The target was a bacterial thioredoxin domain.

Target sequence: MLTLETPQQLAEALAQHPGLLLLIGGKDCGVCQVLKPKIASLLVTEFPAMTLAYIDCQASGEVLCGQIGVFSLPVVRVFFHGDSFGELTRVFSMADIKNLLERPYSLCFN

Starting nanobody, numbered sequentially: QVQLQESGGGLVQAGGSLRLSCAASGNTYGFGVMGWYRQAPGKEREFVAAITRIGLTAYADSVKGRFTISRDNAKNTVYLQMNSLKPEDTAVYYCASGAGRYWGQGTQVTVSS

Computed backbone of the complex, before any changes:
Amino acid sequence: MLTLETPQQLAEALAQHPGLLLLIGGKDCGVCQVLKPKIASLLVTEFPAMTLAYIDCQASGEVLCGQIGVFSLPVVRVFFHGDSFGELTRVFSMADIKNLLERPYSLCFN
Amino acid sequence: QVQLQESGGGLVQAGGSLRLSCAASGNTYGFGVMGWYRQAPGKEREFVAAITRIGLTAYADSVKGRFTISRDNAKNTVYLQMNSLKPEDTAVYYCASGAGRYWGQGTQVTVSS
């Protein structure tokens, strides 16, 4: 899991990882903290070509979150080959994340 | 198919400047991030700079303050302004997109002392 604090780190992560799931959360966001380990497990077991990246909007990532337009938590953004393929905001399930990943992941990696 | 075409390389004296361009054409998926890598003879290819579609940038430490990456989204073109060039900047410069999925053929930059 990559922890991103700066816009430079985000640009580098997008440039270097063909599949990137960006979890945008906060240390004081209970839902975000429950999602993080569940997403990590989902990617290891079902989507191993995806890299997990995390931004903590309530800690070192606060400025970065403003720069990418995130003002409510949690957010999931999914990227393949540097292009955005979807976003989930505030209220979503692990099934929603899996559904967001399945088709574009298969097209890119299978 | 995506094609990346670099231009702007050449021979320049130390302390000089060059501007590289990379035009992307074809299917436009994979242009969310574009960047530059370089390879000197006998060395591995190394990261130089990257820029996202919304303008976030990253630079290798060796070029910070001297090189500036920019992009024109309407033309799917990325630029690398290289100032205060040093002999150690001599390399073939490659444009890349799609997180390493697509590569140009490279343009030679030679910096003489």
């Amino acid at each position: 899991m990559l922890t991103l604090e700066t816009p430079q780190q985000l640009a580098e992560a997008l440039a270097q990882h063909p599949g990137l799931l960006l979890l945008i959360g906060g240390k004081d966001c209970g839902v975000c903290q429950v999602l993080k380990p569940k997403i990590a497990s989902l990617l290891v077991t079902e989507f191993p070509a995806m890299t997990l990246a995390y931004i903590d909007c309530q800690a070192s990532g606060e400025v970065l979150c403003g720069q990418i337009g995130v003002f409510s938590l949690p957010v999931v953004r999914v990227f393949f080959h540097g292009d955005s393929f979807g976003e989930l905001t505030r209220v979503f399930s692990m099934a929603d994340i899996k559904n967001l990943l399945e088709r574009p992941y298969s097209l890119c990696f299978n | 198919q995506v094609q990346l075409q670099e231009s702007g390389g050449g021979l320049v004296q130390a302390g000089g400047s060059l501007r590289l361009s990379c035009a992307a054409s074809g299917n436009t998926y994979g242009f969310g991030v574009m960047g530059w890598y370089r390879q000197a003879p006998g060395k591995e290819r190394e990261f130089v700079a990257a820029i996202t579609r919304i303008g976030l940038t990253a630079y290798a430490d060796s070029v910070k303050g001297r090189f500036t990456i920019s992009r024109d989204n309407a033309k799917n073109t990325v630029y690398l302004q290289m100032n205060s060039l040093k002999p150690e900047d001599t390399a073939v410069y490659y444009c890349a997109s799609g997180a390493g999925r697509y590569w140009g053929q490279g343009t030679q930059v030679t910096v003489s002392s």

All structures and binding outcomes were computed, and none was measured.

## Variant 1: L56F and G100K

With L56F in CDR2 and G100K in CDR3, the binder's engagement with the target was predicted to improve. Leu56 had packed against the target's helical residues Pro7 and Leu10, and the larger Phe56 also reached Gln67 and Ile68. Gly100 had only grazed target Ala15, whereas Lys100 hydrogen-bonded to target Gln16. Either change could have contributed, and both were carried forward.

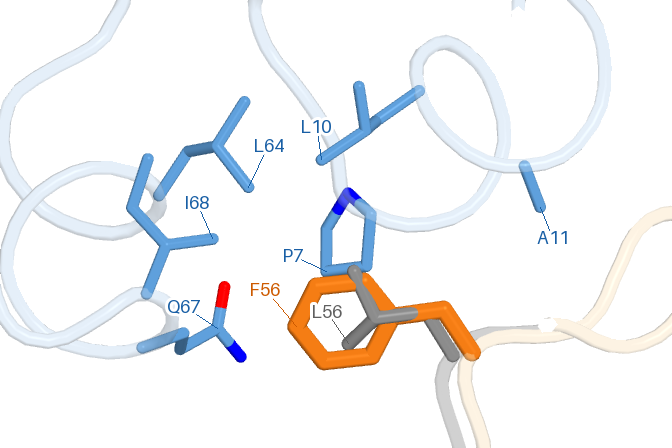
L56F beside target Pro7, Leu10, Gln67 and Ile68, with the old side chain gray, the new one orange and target residues blue. In every panel, a dashed line is a polar contact in that particular model; a bond that most other predictions lack is treated as absent in the text.

## Variant 2: F31Y and V33Q

Against F31Y and V33Q, both in CDR1, the running best was predicted to remain by far the better binder. Phe31 had only brushed target Asp83, while Val33 had packed against target Leu14, Ala15 and Gly82. The variant could not be placed reliably on the target. A polar glutamine may have suited that nonpolar patch poorly, but the two mutations were not separated.

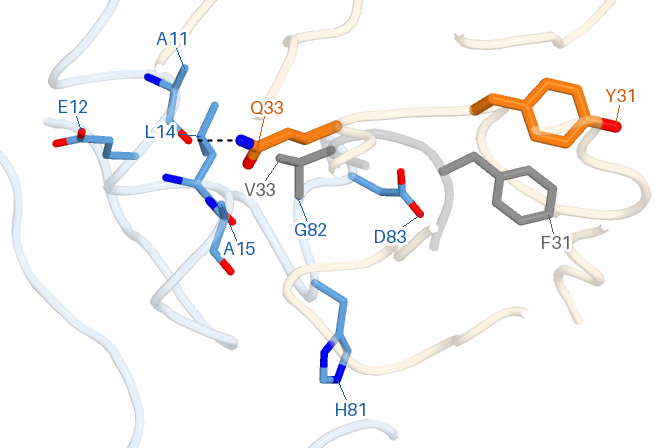
F31Y and V33Q near target Leu14, Ala15, Gly82 and Asp83.

## Variant 3: F56Y

The binder bearing F56Y was predicted to engage the target much less tightly than the running best. Tyr56 still packed against target Pro7, Leu10 and Ile68, but exchanged packing on Gln67 for a hydrogen bond to its backbone. That bond may not have repaid the cost of stripping water from a hydroxyl in a largely hydrophobic site.

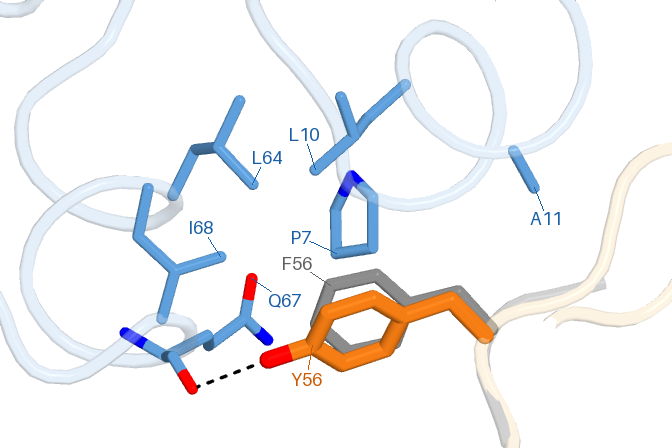
F56Y among target Pro7, Leu10, Gln67 and Ile68.

## Variant 4: Y29F

With Y29F in CDR1, predicted engagement was greatly enhanced. Tyr29 had packed only against target Phe85, whereas Phe29 also met Phe80, His81 and Asp83. In CDR3, Ala99 gained packing on target Pro18 and replaced its packing on His81 with a backbone hydrogen bond, while Gly98 lost its own bond to His81. Binder Arg101 also hydrogen-bonded to that histidine. Removing the hydroxyl probably let the ring settle among the target's aromatic residues, and Y29F was retained.

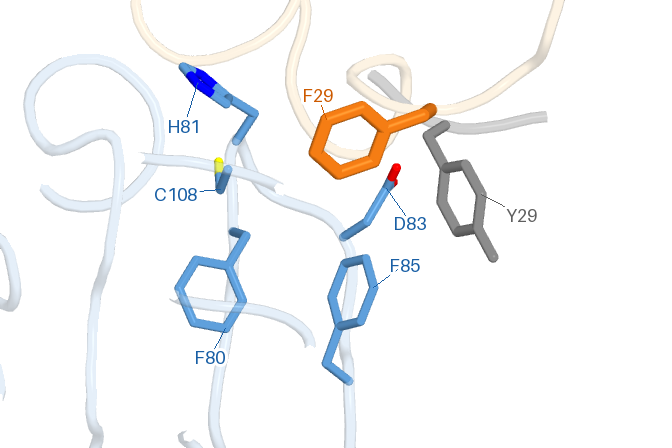
Y29F beside target Phe80, His81, Asp83 and Phe85.

## Variant 5: G30N

The running best was expected to far outperform a binder with G30N in CDR1. The backbone of Gly30 had hydrogen-bonded to target Asp83, which Asn30 scarcely reached. Binder Arg101 also lost its hydrogen bond to target His81, although Ala58 gained packing on target Ala11. The loop may have needed glycine's backbone freedom to approach Asp83.

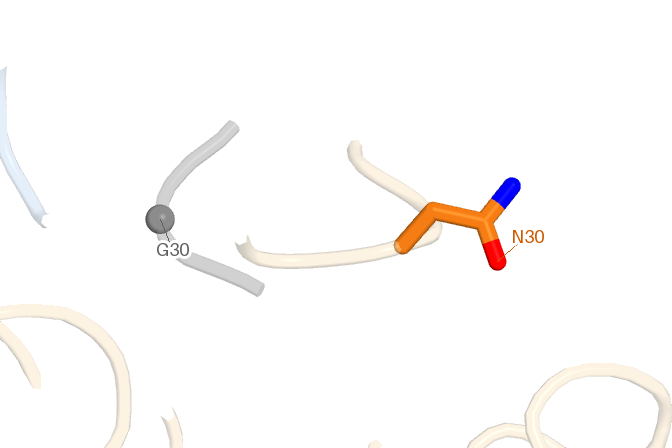
G30N, with the old binder laid onto the new pose and no target residue close enough to draw.

## Variant 6: G32Q

The binder bearing G32Q in CDR1 was modelled as binding far less tightly. Gln32 packed against target Asp83 but lacked the backbone hydrogen bond Gly32 had made to it. The binder also lost the Arg53 salt bridge to Asp83, Val33's packing on target Gly82 and Ala99's bond to target His81, despite gaining other CDR3 contacts. The added side chain probably crowded the polar network around Asp83.

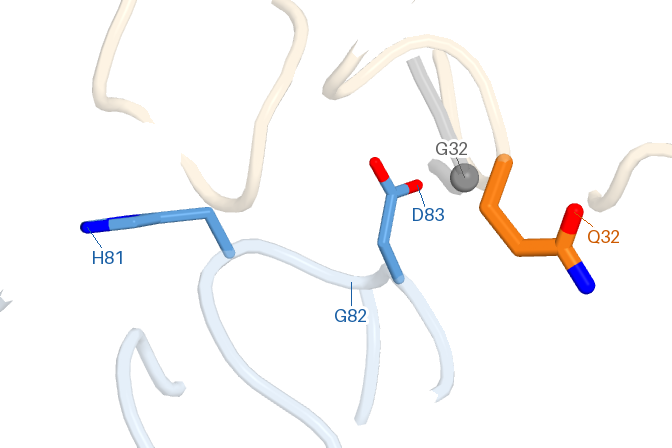
G32Q beside target His81, Gly82 and Asp83.

## Variant 7: G55L

When the binder took on G55L in CDR2, its predicted engagement was enhanced. Neither Gly55 nor Leu55 made lasting contact with the target, and the only difference elsewhere was that Phe29 stopped packing on target Asp83. The contacts did not explain the gain. G55L joined the running best.

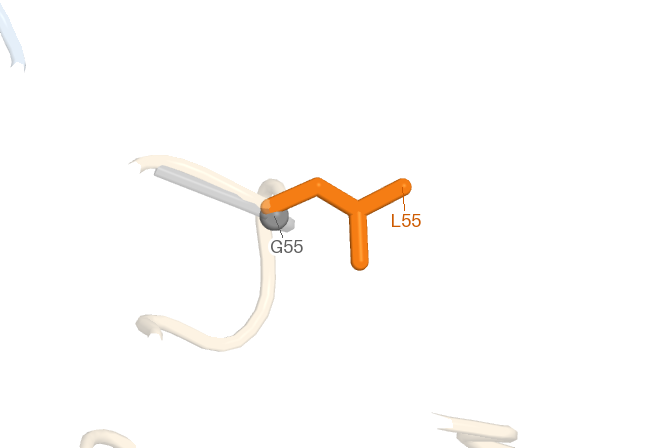
G55L, with no target residue close enough to draw.

## Variant 8: F31L

With F31L, the running best was predicted to be roughly matched as a binder. Leu31, like Phe31, only grazed target Asp83, and binder Ala99 gained packing on target Gln16. An aromatic ring appeared dispensable at this peripheral position, but the mutation was not adopted.

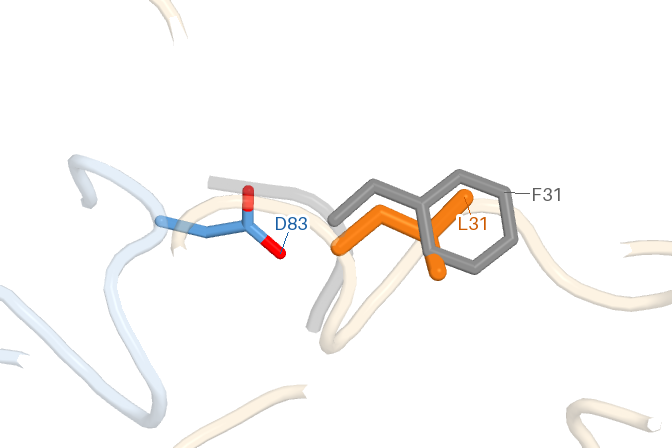
F31L near target Asp83.

## Variant 9: A50V

The binder bearing A50V in CDR2 was predicted to engage the target about as tightly as the running best. Val50 packed against target Ala11 and Ala15, which Ala50 had only skimmed. The helix face evidently accommodated the extra bulk without a clear benefit, and Ala50 was kept.

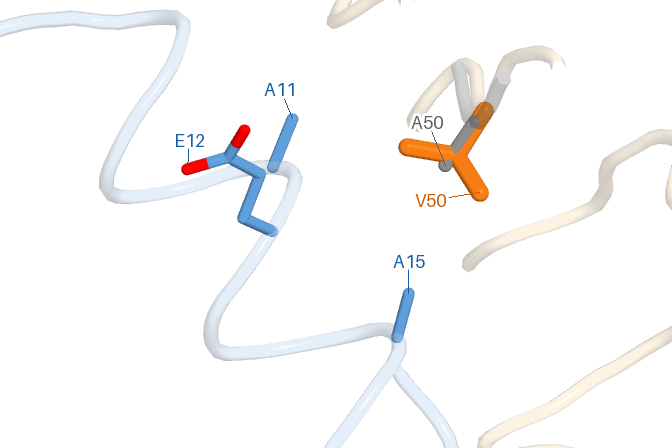
A50V facing target Ala11, Glu12 and Ala15.

## Variant 10: G30L

With G30L, computed engagement was severely impaired. Gly30's backbone hydrogen bond to target Asp83 disappeared, and Leu30 found no consistent contact in its place. Polar and nonpolar replacements had now both broken this bond, suggesting a need for glycine itself.

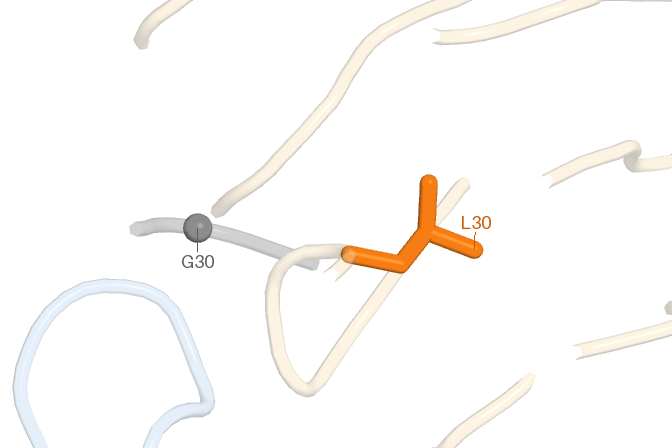
G30L, with the old binder laid onto the new pose and no target residue near enough to show.

## Variant 11: F56Y and A58S

Against F56Y and A58S in CDR2, the running best was predicted to be much the better binder. Tyr56 again traded packing on target Gln67 for a hydrogen bond to its backbone, while Ser58 packed against target Gln8 and Glu12 as Ala58 had. F56Y alone had already caused a large loss, so the effect of A58S remained unresolved.

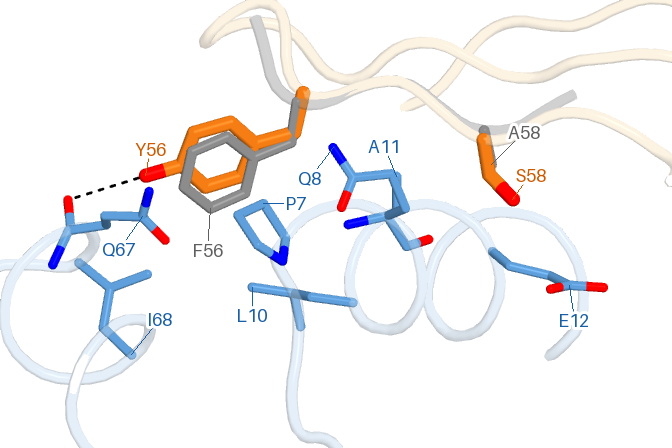
F56Y and A58S beside target Pro7, Gln8, Leu10, Glu12, Gln67 and Ile68.

## Variant 12: I54E

The binder bearing I54E in CDR2 was expected to engage the target less tightly than the running best. Neither Ile54 nor Glu54 held a stable target contact, so the contacts left the decline unexplained. A negative charge next to binder Arg53, the partner of target Asp83, may have been unfavorable.

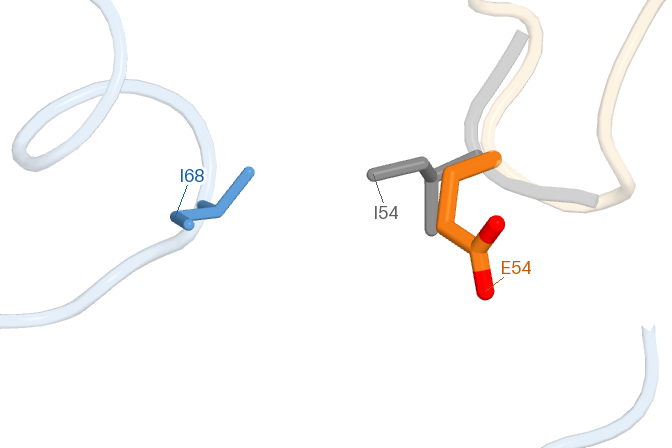
I54E near target Ile68.

## Variant 13: F31L and I54E

With F31L and I54E together, predicted engagement fell sharply. Position 31 still only brushed target Asp83, and position 54 remained out of steady contact. However, binder Phe29 shifted from target Phe80 to Asp83, and Ala99 left target His17 and Pro18. Binder Ala58 gained packing on target Ala11, and Gly98 a backbone bond to target His81. The pair fared worse than either mutation alone, possibly because of the packing lost by Phe29 and Ala99.

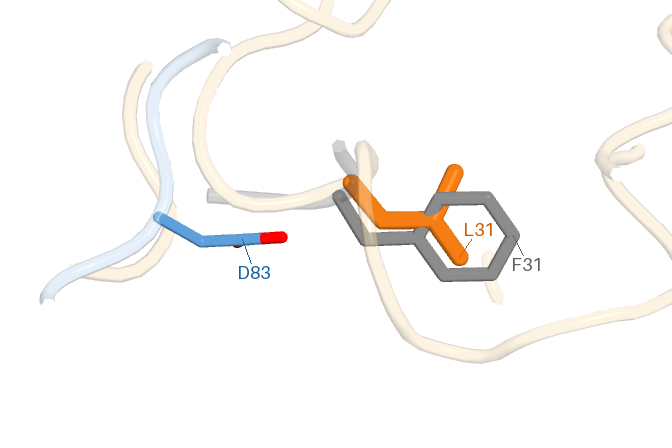
F31L, one of the two mutations, near target Asp83.

## Variant 14: G32L

The running best was predicted to bind far better than the G32L variant. Leu32 packed against target Leu14, Phe79, Gly82 and Asp83 but gave up glycine's backbone hydrogen bond to Asp83. The binder's Arg53 salt bridge was lost, as was the packing of Phe29 on target Phe80 and Val33 on target Gly82. New packing by binder Phe47, Ala99 and Lys100 apparently did not compensate.

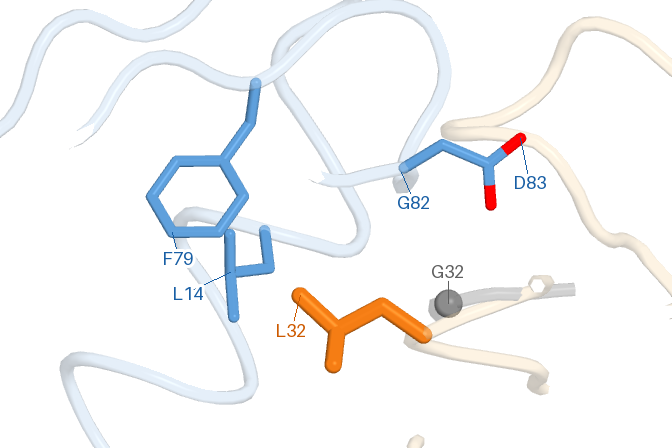
G32L among target Leu14, Phe79, Gly82 and Asp83.

## Variant 15: G32Y

The binder bearing G32Y was modelled as engaging the target much less tightly. Tyr32 kept the backbone hydrogen bond to target Asp83 and added packing on Leu14, while binder Phe47 and Ala99 gained contacts. However, Phe29 left target Phe80 and His81, and the Arg53 salt bridge broke. All three replacements of Gly32 had cost that bridge, suggesting that side-chain bulk here displaced neighboring interactions.

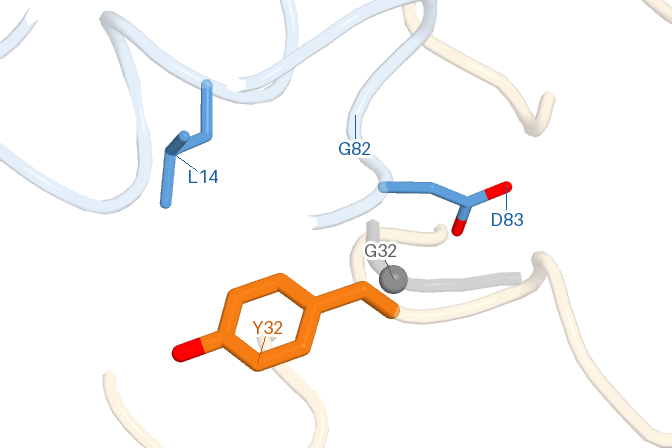
G32Y beside target Leu14, Gly82 and Asp83.

## Variant 16: A99G

With A99G in CDR3, engagement was predicted to be greatly weakened. Ala99 had packed against the target's loop residues His17 and Pro18 and made a backbone hydrogen bond to His81. Gly99 only grazed target Leu14, Ala15 and His81, and binder Phe29 lost target Phe80 and His81. Removing the methyl group probably both sacrificed packing and loosened CDR3.

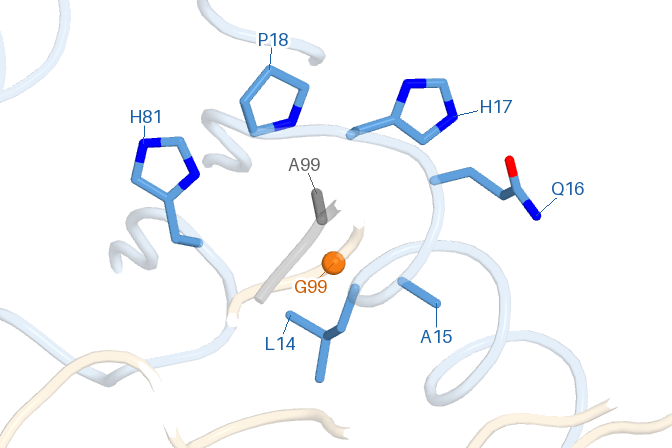
A99G near target Leu14, Ala15, His17, Pro18 and His81.

## Variant 17: V33F

Against V33F, the running best was expected to remain the far stronger binder. Val33 had fitted against target Leu14, Ala15 and Gly82, whereas the Phe33 variant yielded no dependable binding arrangement. The ring was probably too large for this site.

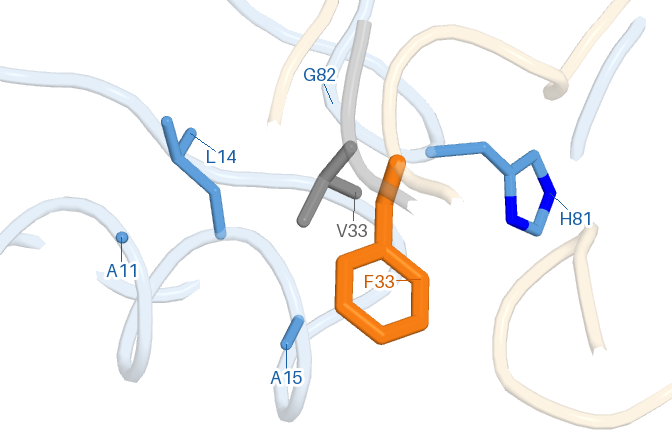
V33F near target Leu14, Ala15 and Gly82.

## Final design

The best design overall was variant 7, which carried Y29F, G55L, L56F and G100K. It had a confidently modelled interface and was predicted to bind far better than the starting nanobody.

Final sequence: QVQLQESGGGLVQAGGSLRLSCAASGNTFGFGVMGWYRQAPGKEREFVAAITRILFTAYADSVKGRFTISRDNAKNTVYLQMNSLKPEDTAVYYCASGAKRYWGQGTQVTVSS

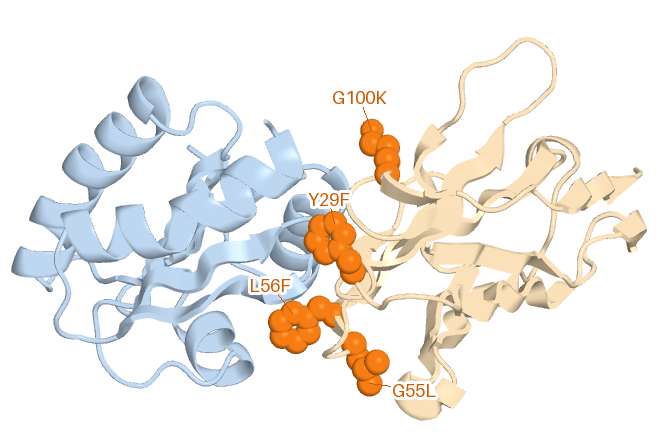
The final complex, with the target pale blue, the binder pale orange and side chains that differ from the start as orange spheres.

## What the target favored

The predictions favored phenylalanine at binder position 29, against target Phe80, His81 and Phe85, and at position 56, against target Pro7, Leu10, Gln67 and Ile68. Tyrosine did much worse at both.

Target Asp83 was best served by backbone hydrogen bonds from binder Gly30 and Gly32 and a salt bridge from Arg53. Compact side chains suited the remaining core positions, with Val33 against target Leu14, Ala15 and Gly82, and Ala99 against target His17, Pro18 and His81. Binder Thr52 and Ala58 covered target Gln8, Ala11 and Glu12, and Arg101 packed on His81. Leu55 helped for unclear reasons, and Lys100 was never tested alone.

The predictions argued against replacing either CDR1 glycine at 30 or 32, placing a large ring at 33, removing the methyl at 99 or introducing glutamate at 54. Additional contacts were generally a poor exchange when they disturbed the network around target Asp83.